The site on this IPExxxVDY family protein poses an awkward chemical problem: much of it is loop, where greasy side chains lie among charged groups and exposed backbone. A binder has to cover the nonpolar patches while giving the polar groups something in exchange for the water they lose. All structures and outcomes here are computed predictions, and none comes from an assay.

Target sequence: MNKTYLKLSLDLDFVLIAITASLKDYVLCHKINTSLNFGFEKIDDHEVYFNIDEEPLAFSKYYFFVEQGEIEYYLINNRNAEGFLIPEMNKVDFFMIIHQYIDKEDLNFIIGGLNKLADIQVAAQIEPSKLRSKENLIM

Starting binder, a helical miniprotein of 78 residues: SKNQEMYQDLWRRAASGFRRSEDKAIFAGLHAILRSLSEMADDGEITEEEAEKKLNELDAALTVLEKAVAEDEARRAQ

Here is the predicted structure of the unmutated complex.
Amino acid sequence: MNKTYLKLSLDLDFVLIAITASLKDYVLCHKINTSLNFGFEKIDDHEVYFNIDEEPLAFSKYYFFVEQGEIEYYLINNRNAEGFLIPEMNKVDFFMIIHQYIDKEDLNFIIGGLNKLADIQVAAQIEPSKLRSKENLIM
Amino acid sequence: SKNQEMYQDLWRRAASGFRRSEDKAIFAGLHAILRSLSEMADDGEITEEEAEKKLNELDAALTVLEKAVAEDEARRAQ
Repeated sequence: MNKTYLKLSLDLDFVLIAITASLKDYVLCHKINTSLNFGFEKIDDHEVYFNIDEEPLAFSKYYFFVEQGEIEYYLINNRNAEGFLIPEMNKVDFFMIIHQYIDKEDLNFIIGGLNKLADIQVAAQIEPSKLRSKENLIM
Repeated sequence: SKNQEMYQDLWRRAASGFRRSEDKAIFAGLHAILRSLSEMADDGEITEEEAEKKLNELDAALTVLEKAVAEDEARRAQ
């Protein structure tokens, strides 16, 4: 009989939306809040160590909680002055992360709404588990 | 599997320690060790039994560090 193959990995079940937009983080935040009726607010930067011997990199982060359904939304900058949060996705400017279940209709509304904004070139859902740097997205 | 669940639990707990601690490098070090275990498993270089032992060692270490973080938070709140 075959043994179960040993796999030690993160099981990432959040929804990940990649956003390409030539905007400052606070400008994008405002546009999303006004156009989609969201309540993103700036919170402490997201810090990641790429090398344990060096200072961590910090990326701006925004948070919005919807008590109905207990849904958590994050908007995170993929770049700072020194590098990228997810280096293998260096054409992506921002990520939106959605924790908890969101039905398909609501998700389609969000992606559709993002893509209607004139300053967003593209917003698309991607699979976080396929990213080499996926651990950097743990909130 | 039990090792998979423990791996994910330890990773999330270390991330919590990283956010809460003034000494962030030690928690980043724990993540580096967990990452190494994942790579060894992918390469077939570690057995289930060896992984369990290492994960238990990390659990013990992380438990001590979590207590230190909580004590530090209590001091800062005073």

In the starting model, binder helix 1 lies along target L8 to D11 and reaches target I138 and M139. Helix 2 spans target L8 and Y49, and helix 3 meets target L6. Every edit is made in the binder, and each mutant is compared with the working design, the best one so far.

## Mutant 1

Problem: Could K24F/A28W/A41D weaken the interaction with the target?

Solution: Yes, it likely weakens it. In helix 2, binder A28 rests on target Y49, with K24 nearby, and A41 sits against target L6 and L8. The mutant has no reliable binding geometry. Large rings may crowd the tyrosine, or aspartate may be unwelcome among leucines, but the effects cannot be separated.

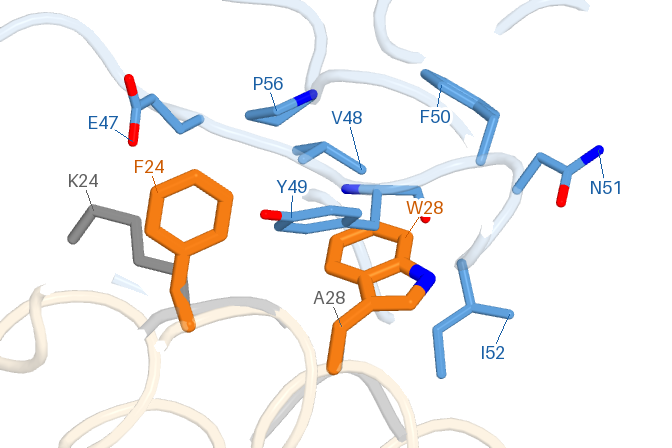
A28W and K24F near target E47, Y49 and I52, with old side chains gray, new ones orange and target residues blue. Dashes in these pictures mark polar contacts in a single prediction; the text counts only contacts that most of the models share.

## Mutant 2

Problem: Does the G44P mutant bind better or worse than the working design?

Solution: Better; predicted binding improves, and G44P is kept. This loop glycine has no lasting target contact, and proline only grazes target Y5. The binder shifts, however: its W11 gains target L12 and K134, and its A15 gains target I138, while its F18 and S38 leave target Y49 and L8, respectively. Proline restricts the backbone, so it may help by shaping the loop.

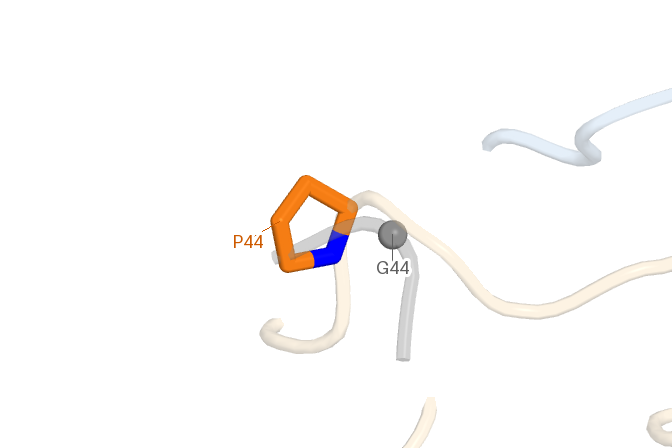
G44P, with no target residue close enough to be drawn.

## Mutant 3

Problem: Does A15G sacrifice binding strength?

Solution: No, predicted strength is preserved, though the edit is not adopted. Removing this helix 1 methyl group nearly ends its contact with target I138. Binder L34 picks up that isoleucine, perhaps compensating.

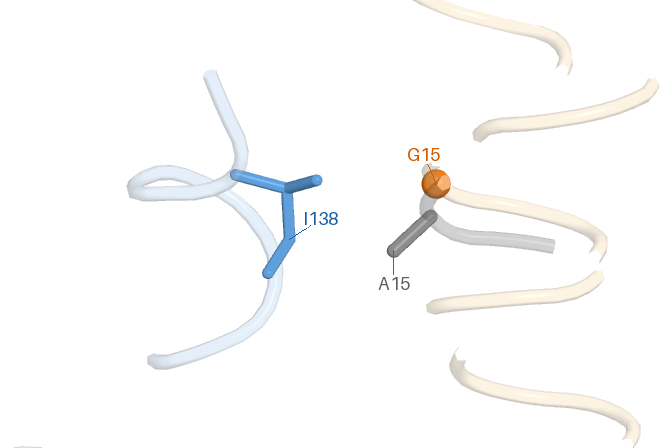
A15G beside target I138.

## Mutant 4

Problem: Does K24Q make this a better or a worse binder?

Solution: A far worse binder, by prediction. Binder K24 in helix 2 lies against target Y49, and with glutamine the model cannot place the binder confidently. The edit removes a positive charge and shortens the side chain, but that contact alone does not explain so large a loss.

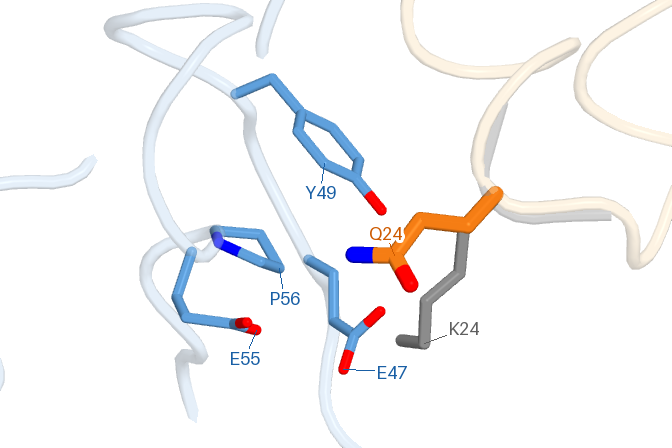
K24Q with target E47, Y49 and E55.

## Mutant 5

Problem: What happens to binding if we go with S38P?

Solution: Modelled binding gets much weaker. In the working design, S38 hydrogen-bonds to target K134, E135 and the backbone of R132. The mutant yields no dependable complex. Proline lacks both the hydroxyl and a backbone NH, so it may distort helix 2 as well as removing those bonds.

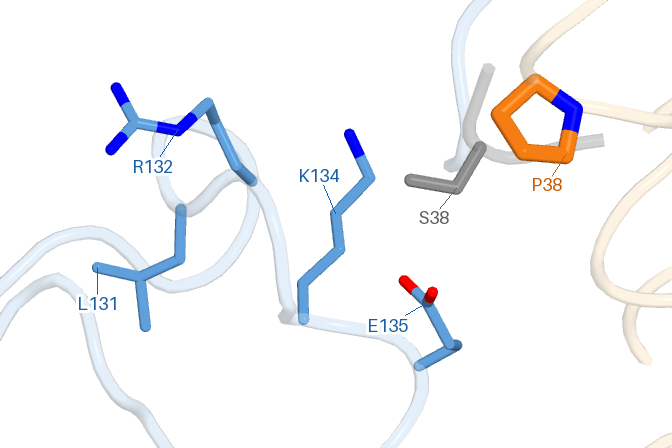
S38P near target R132, K134 and E135.

## Mutant 6

Problem: What happens to binding when the binder carries L34F?

Solution: It probably deteriorates sharply. Binder L34 in helix 2 leans on target E135, and with phenylalanine the docking becomes uncertain. A larger, rigid ring may not fit against this short target helix.

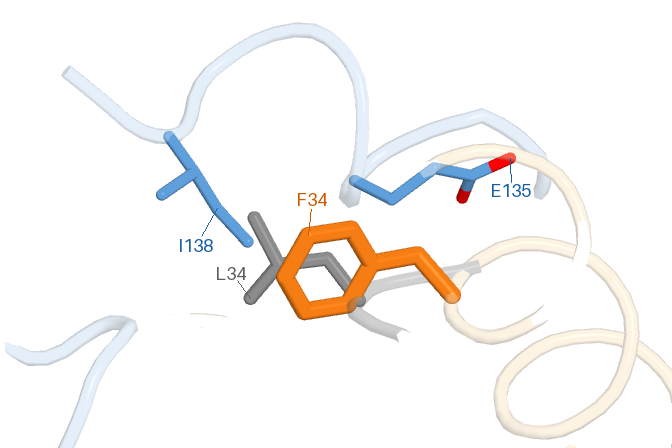
L34F beside target E135 and I138.

## Mutant 7

Problem: Could A15Q weaken the interaction?

Solution: Unlikely; it should stay similar, and the working design keeps alanine. Glutamine retains the contact with target I138, while gains and losses elsewhere appear to balance. With glycine also tolerated, binder position 15 seems undemanding about size.

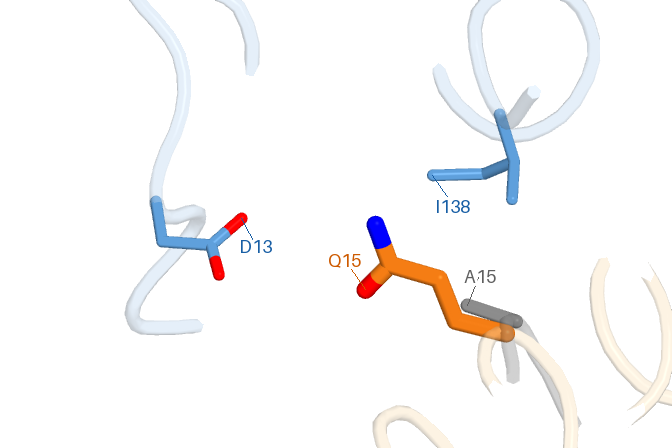
A15Q with target D13 and I138.

## Mutant 8

Problem: Would an H31N mutant bind better or worse than the working design?

Solution: Much worse; predicted binding drops steeply. From helix 2, binder H31 touches target V48 and E135 and hydrogen-bonds to target N136 and the backbone of Y49, linking two stretches distant in sequence. No convincing complex emerges with asparagine, which can also hydrogen-bond but may be too short to bridge them.

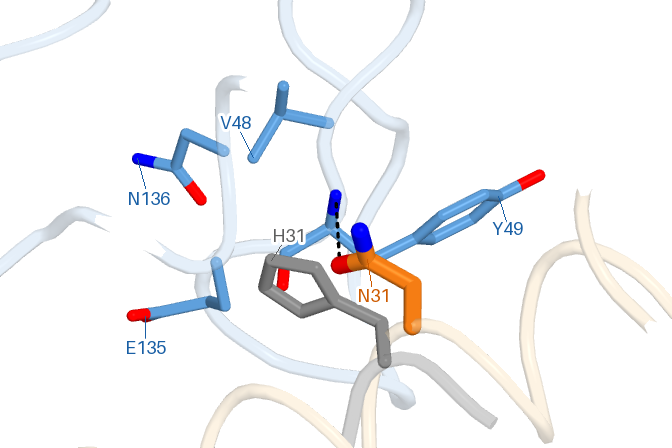
H31N among target V48, Y49, E135 and N136.

## Mutant 9

Problem: Does K24I/A28L/E48K sacrifice binding strength?

Solution: Yes, computed strength falls. The new isoleucine and leucine in helix 2 both contact target Y49 and I52, but binder H31 loses its bond to the Y49 backbone. In helix 3, binder K48 keeps the backbone bond to target T4 but lets go of target L6. Added bulk may displace the histidine, although no single edit can be blamed.

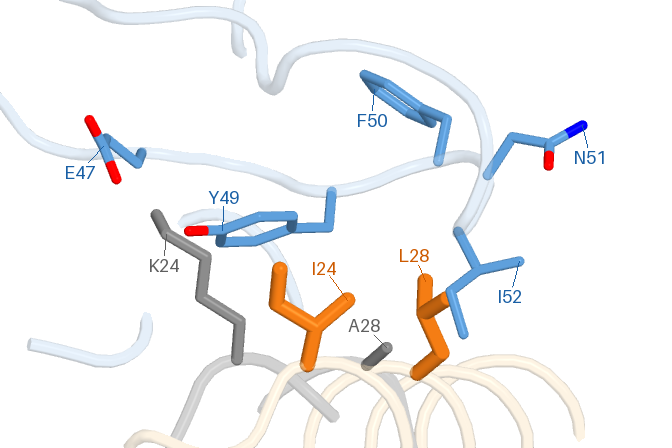
A28L and K24I near target Y49, N51 and I52.

## Mutant 10

Problem: Does L34E/S38N/D43E give a better or a worse binder?

Solution: Neither; it is predicted to stay comparable and is not adopted. Binder position 34 leaves target E135, position 38 loses its hydrogen bonds, and loop position 43 no longer brushes target L6. New contacts, including binder F18 on target Y49 and binder R19 bonding to the target I138 backbone, may compensate. The serine's bonds thus look replaceable, suggesting that S38P suffers from proline itself.

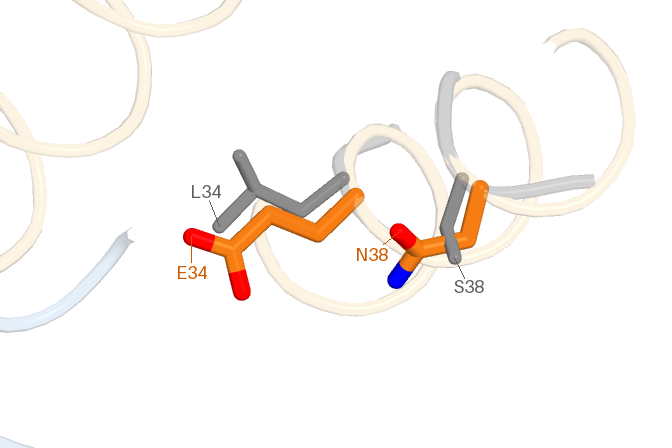
S38N and L34E, with no target residue near enough to show.

## Mutant 11

Problem: What happens to binding with R19L/H31V/E45Y?

Solution: It is expected to get far weaker. Before the edits, binder R19 lies on target I138 and M139, binder H31 makes its bridge, and binder loop residue E45 meets target Y5. Afterwards, the placement is unreliable. Valine cannot supply histidine's side-chain hydrogen bonds, a reading consistent with H31N, but the other edits may contribute.

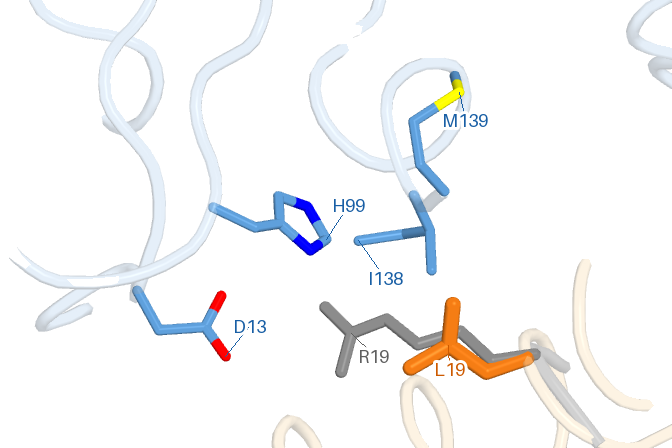
R19L near target H99, I138 and M139.

## Mutant 12

Problem: How does binding change when the binder carries T47N?

Solution: It probably stays level, and threonine remains. This binder loop residue trades packing against target K3 and Y5 for a faint touch on target L6, while binder R35 gains target F50. The threonine's contacts appear dispensable.

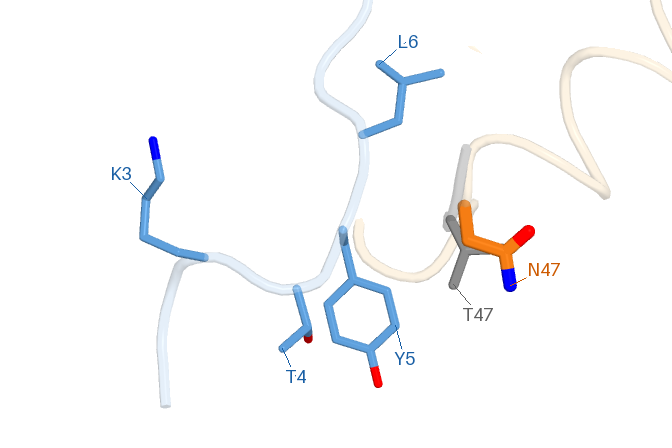
T47N alongside target K3, Y5 and L6.

## Mutant 13

Problem: Could Q4L weaken the interaction with the target?

Solution: Yes, it likely weakens it greatly. Early in helix 1, binder Q4 touches target S9 and hydrogen-bonds to its backbone. With leucine, no trustworthy arrangement is found. A nonpolar side chain may be a poor neighbour for this exposed backbone.

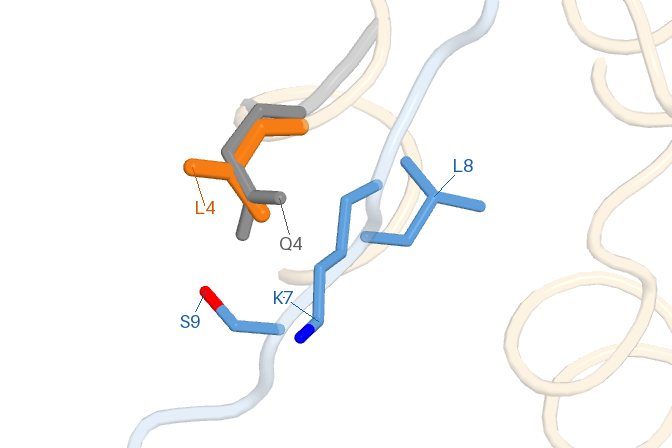
Q4L beside target K7, L8 and S9.

## Mutant 14

Problem: Does Q8M/F18E/E45R bind better or worse than the working design?

Solution: Far worse; modelled binding drops. In helix 1, binder Q8 bonds to the target D11 backbone and F18 covers target I138, while binder loop residue E45 rests on target Y5. The mutant's contacts are too uncertain to read. Putting a charge against isoleucine is one plausible cost, but it is not tested alone.

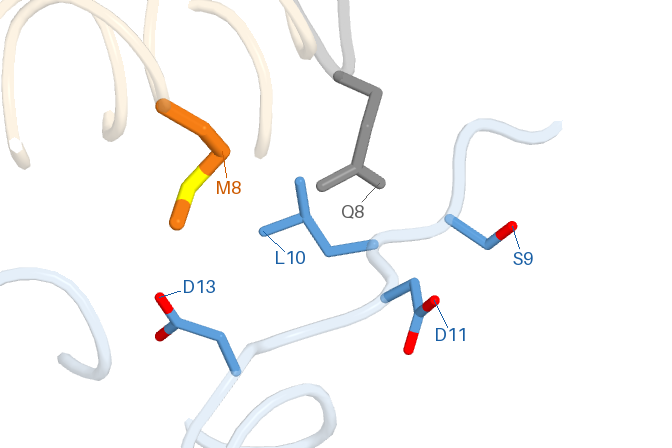
Q8M with target S9, L10 and D11.

## Mutant 15

Problem: Does F27R sacrifice binding strength?

Solution: No, predicted strength improves greatly, and F27R joins G44P in the working design. Phenylalanine in helix 2 scarcely reaches target Y49, whereas arginine lies against it, and binder F18 returns to that ring too. Arginine's long chain and flat, positive tip suit an aromatic partner. This may outweigh the loss of binder Q8's bond to target D11 and binder H31's contact with target V48.

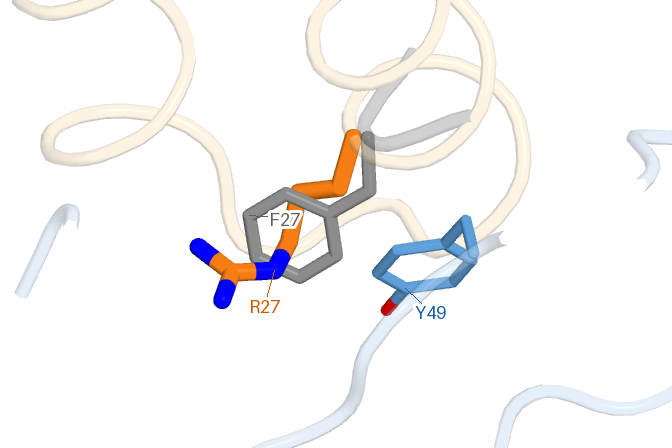
F27R beside target Y49.

## Mutant 16

Problem: Does R19F turn this into a better or a worse binder?

Solution: A much worse one, the model predicts. Arginine in helix 1 contacts both target I138 and M139, while phenylalanine keeps only M139. The end of the target chain may favor a flexible, positive side chain over a rigid ring that cannot donate hydrogen bonds.

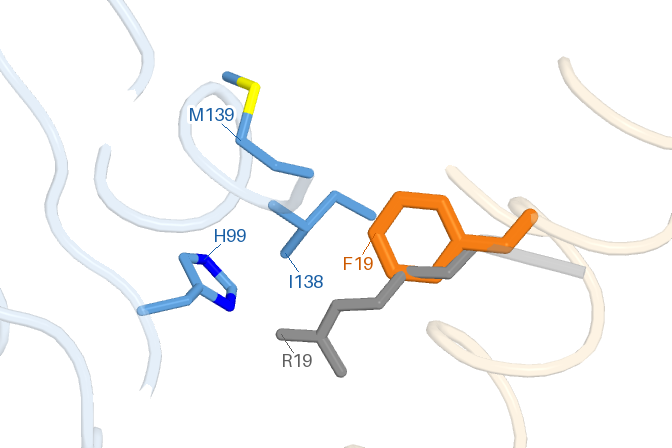
R19F with target H99, I138 and M139.

## Mutant 17

Problem: What happens to binding if we go with N3L/Q4E/K24S?

Solution: It is predicted to improve, and all three edits are carried forward. Binder L3 settles on target L6, which asparagine only skims. Binder E4 gives up glutamine's bonds to target S9, and binder S24, like the lysine by this stage, hardly touches target Y49. Elsewhere, salt bridges join binder R35 to target E135 and binder D42 to target K134, and binder R19 bonds to the target M139 backbone.

The leucine pairing and new polar contacts could explain the gain, but no edit earns it alone. Despite the earlier results, neither binder Q4 nor K24 is indispensable in this setting.

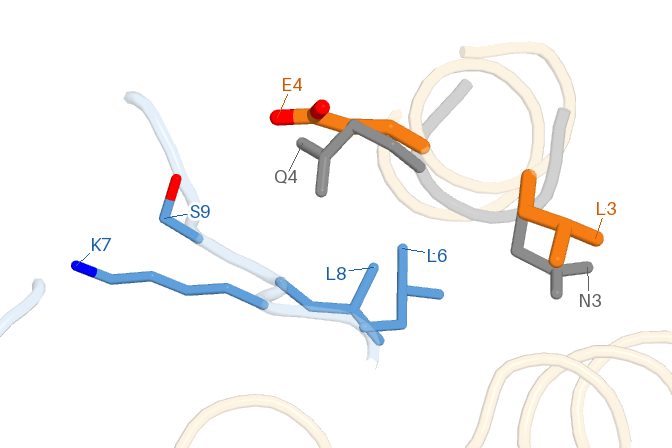
Q4E and N3L along target L6, L8 and S9.

## Mutant 18

Problem: What happens to binding when the binder carries I46V?

Solution: It probably stays level, so isoleucine remains. Either residue in this binder loop makes a backbone-to-backbone hydrogen bond with target L6, which presumably explains why trimming the side chain matters little.

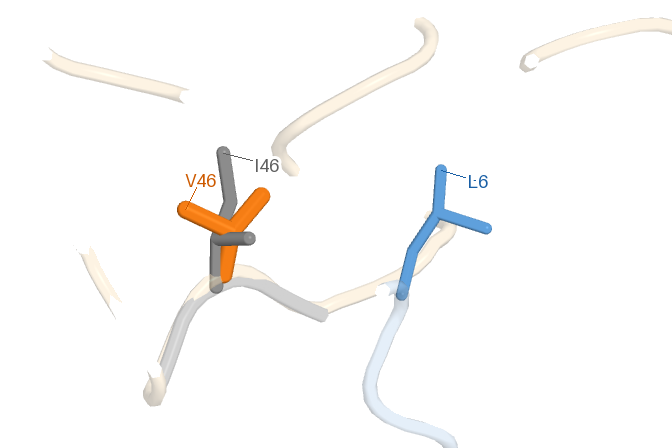
I46V beside target L6.

## What the target wants

The best design overall carries N3L/Q4E/K24S/F27R/G44P. It is predicted to bind far better than the start, with a confidently modelled interface.

Final sequence: SKLEEMYQDLWRRAASGFRRSEDSAIRAGLHAILRSLSEMADDPEITEEEAEKKLNELDAALTVLEKAVAEDEARRAQ

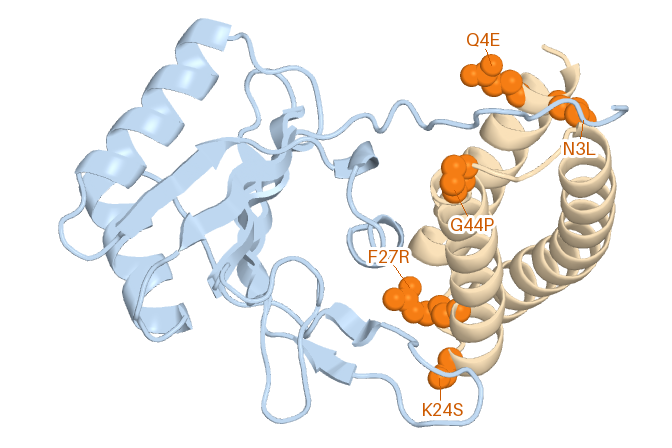
The final complex, with the target pale blue, the binder pale orange and side chains that differ from the start as orange spheres.

Along target L6, L8, L10 and L12, the predictions favor nonpolar and aromatic cover, supplied by binder L3, Y7, W11 and M40. Binder positions 46 and 48 pair with the target backbone at L6 and T4, and proline is favored over glycine at nearby binder position 44.

Around target Y49, they favor arginine at binder position 27, accompanied by F18, a small A28 and the bridging H31. At the target's far end, they favor binder R19 against target I138 and M139, while binder R35 and D42 offer opposite charges to target E135 and K134. Binder positions 15, 46 and 47 tolerate the changes tried.

The predictions argue against binder proline at 38, phenylalanine at 19 or 34, leucine at 4, glutamine at 24 and replacement of H31. Bulk at 28 and acidic residues at 18 or 41 are also suspect, though that evidence comes only from combined edits.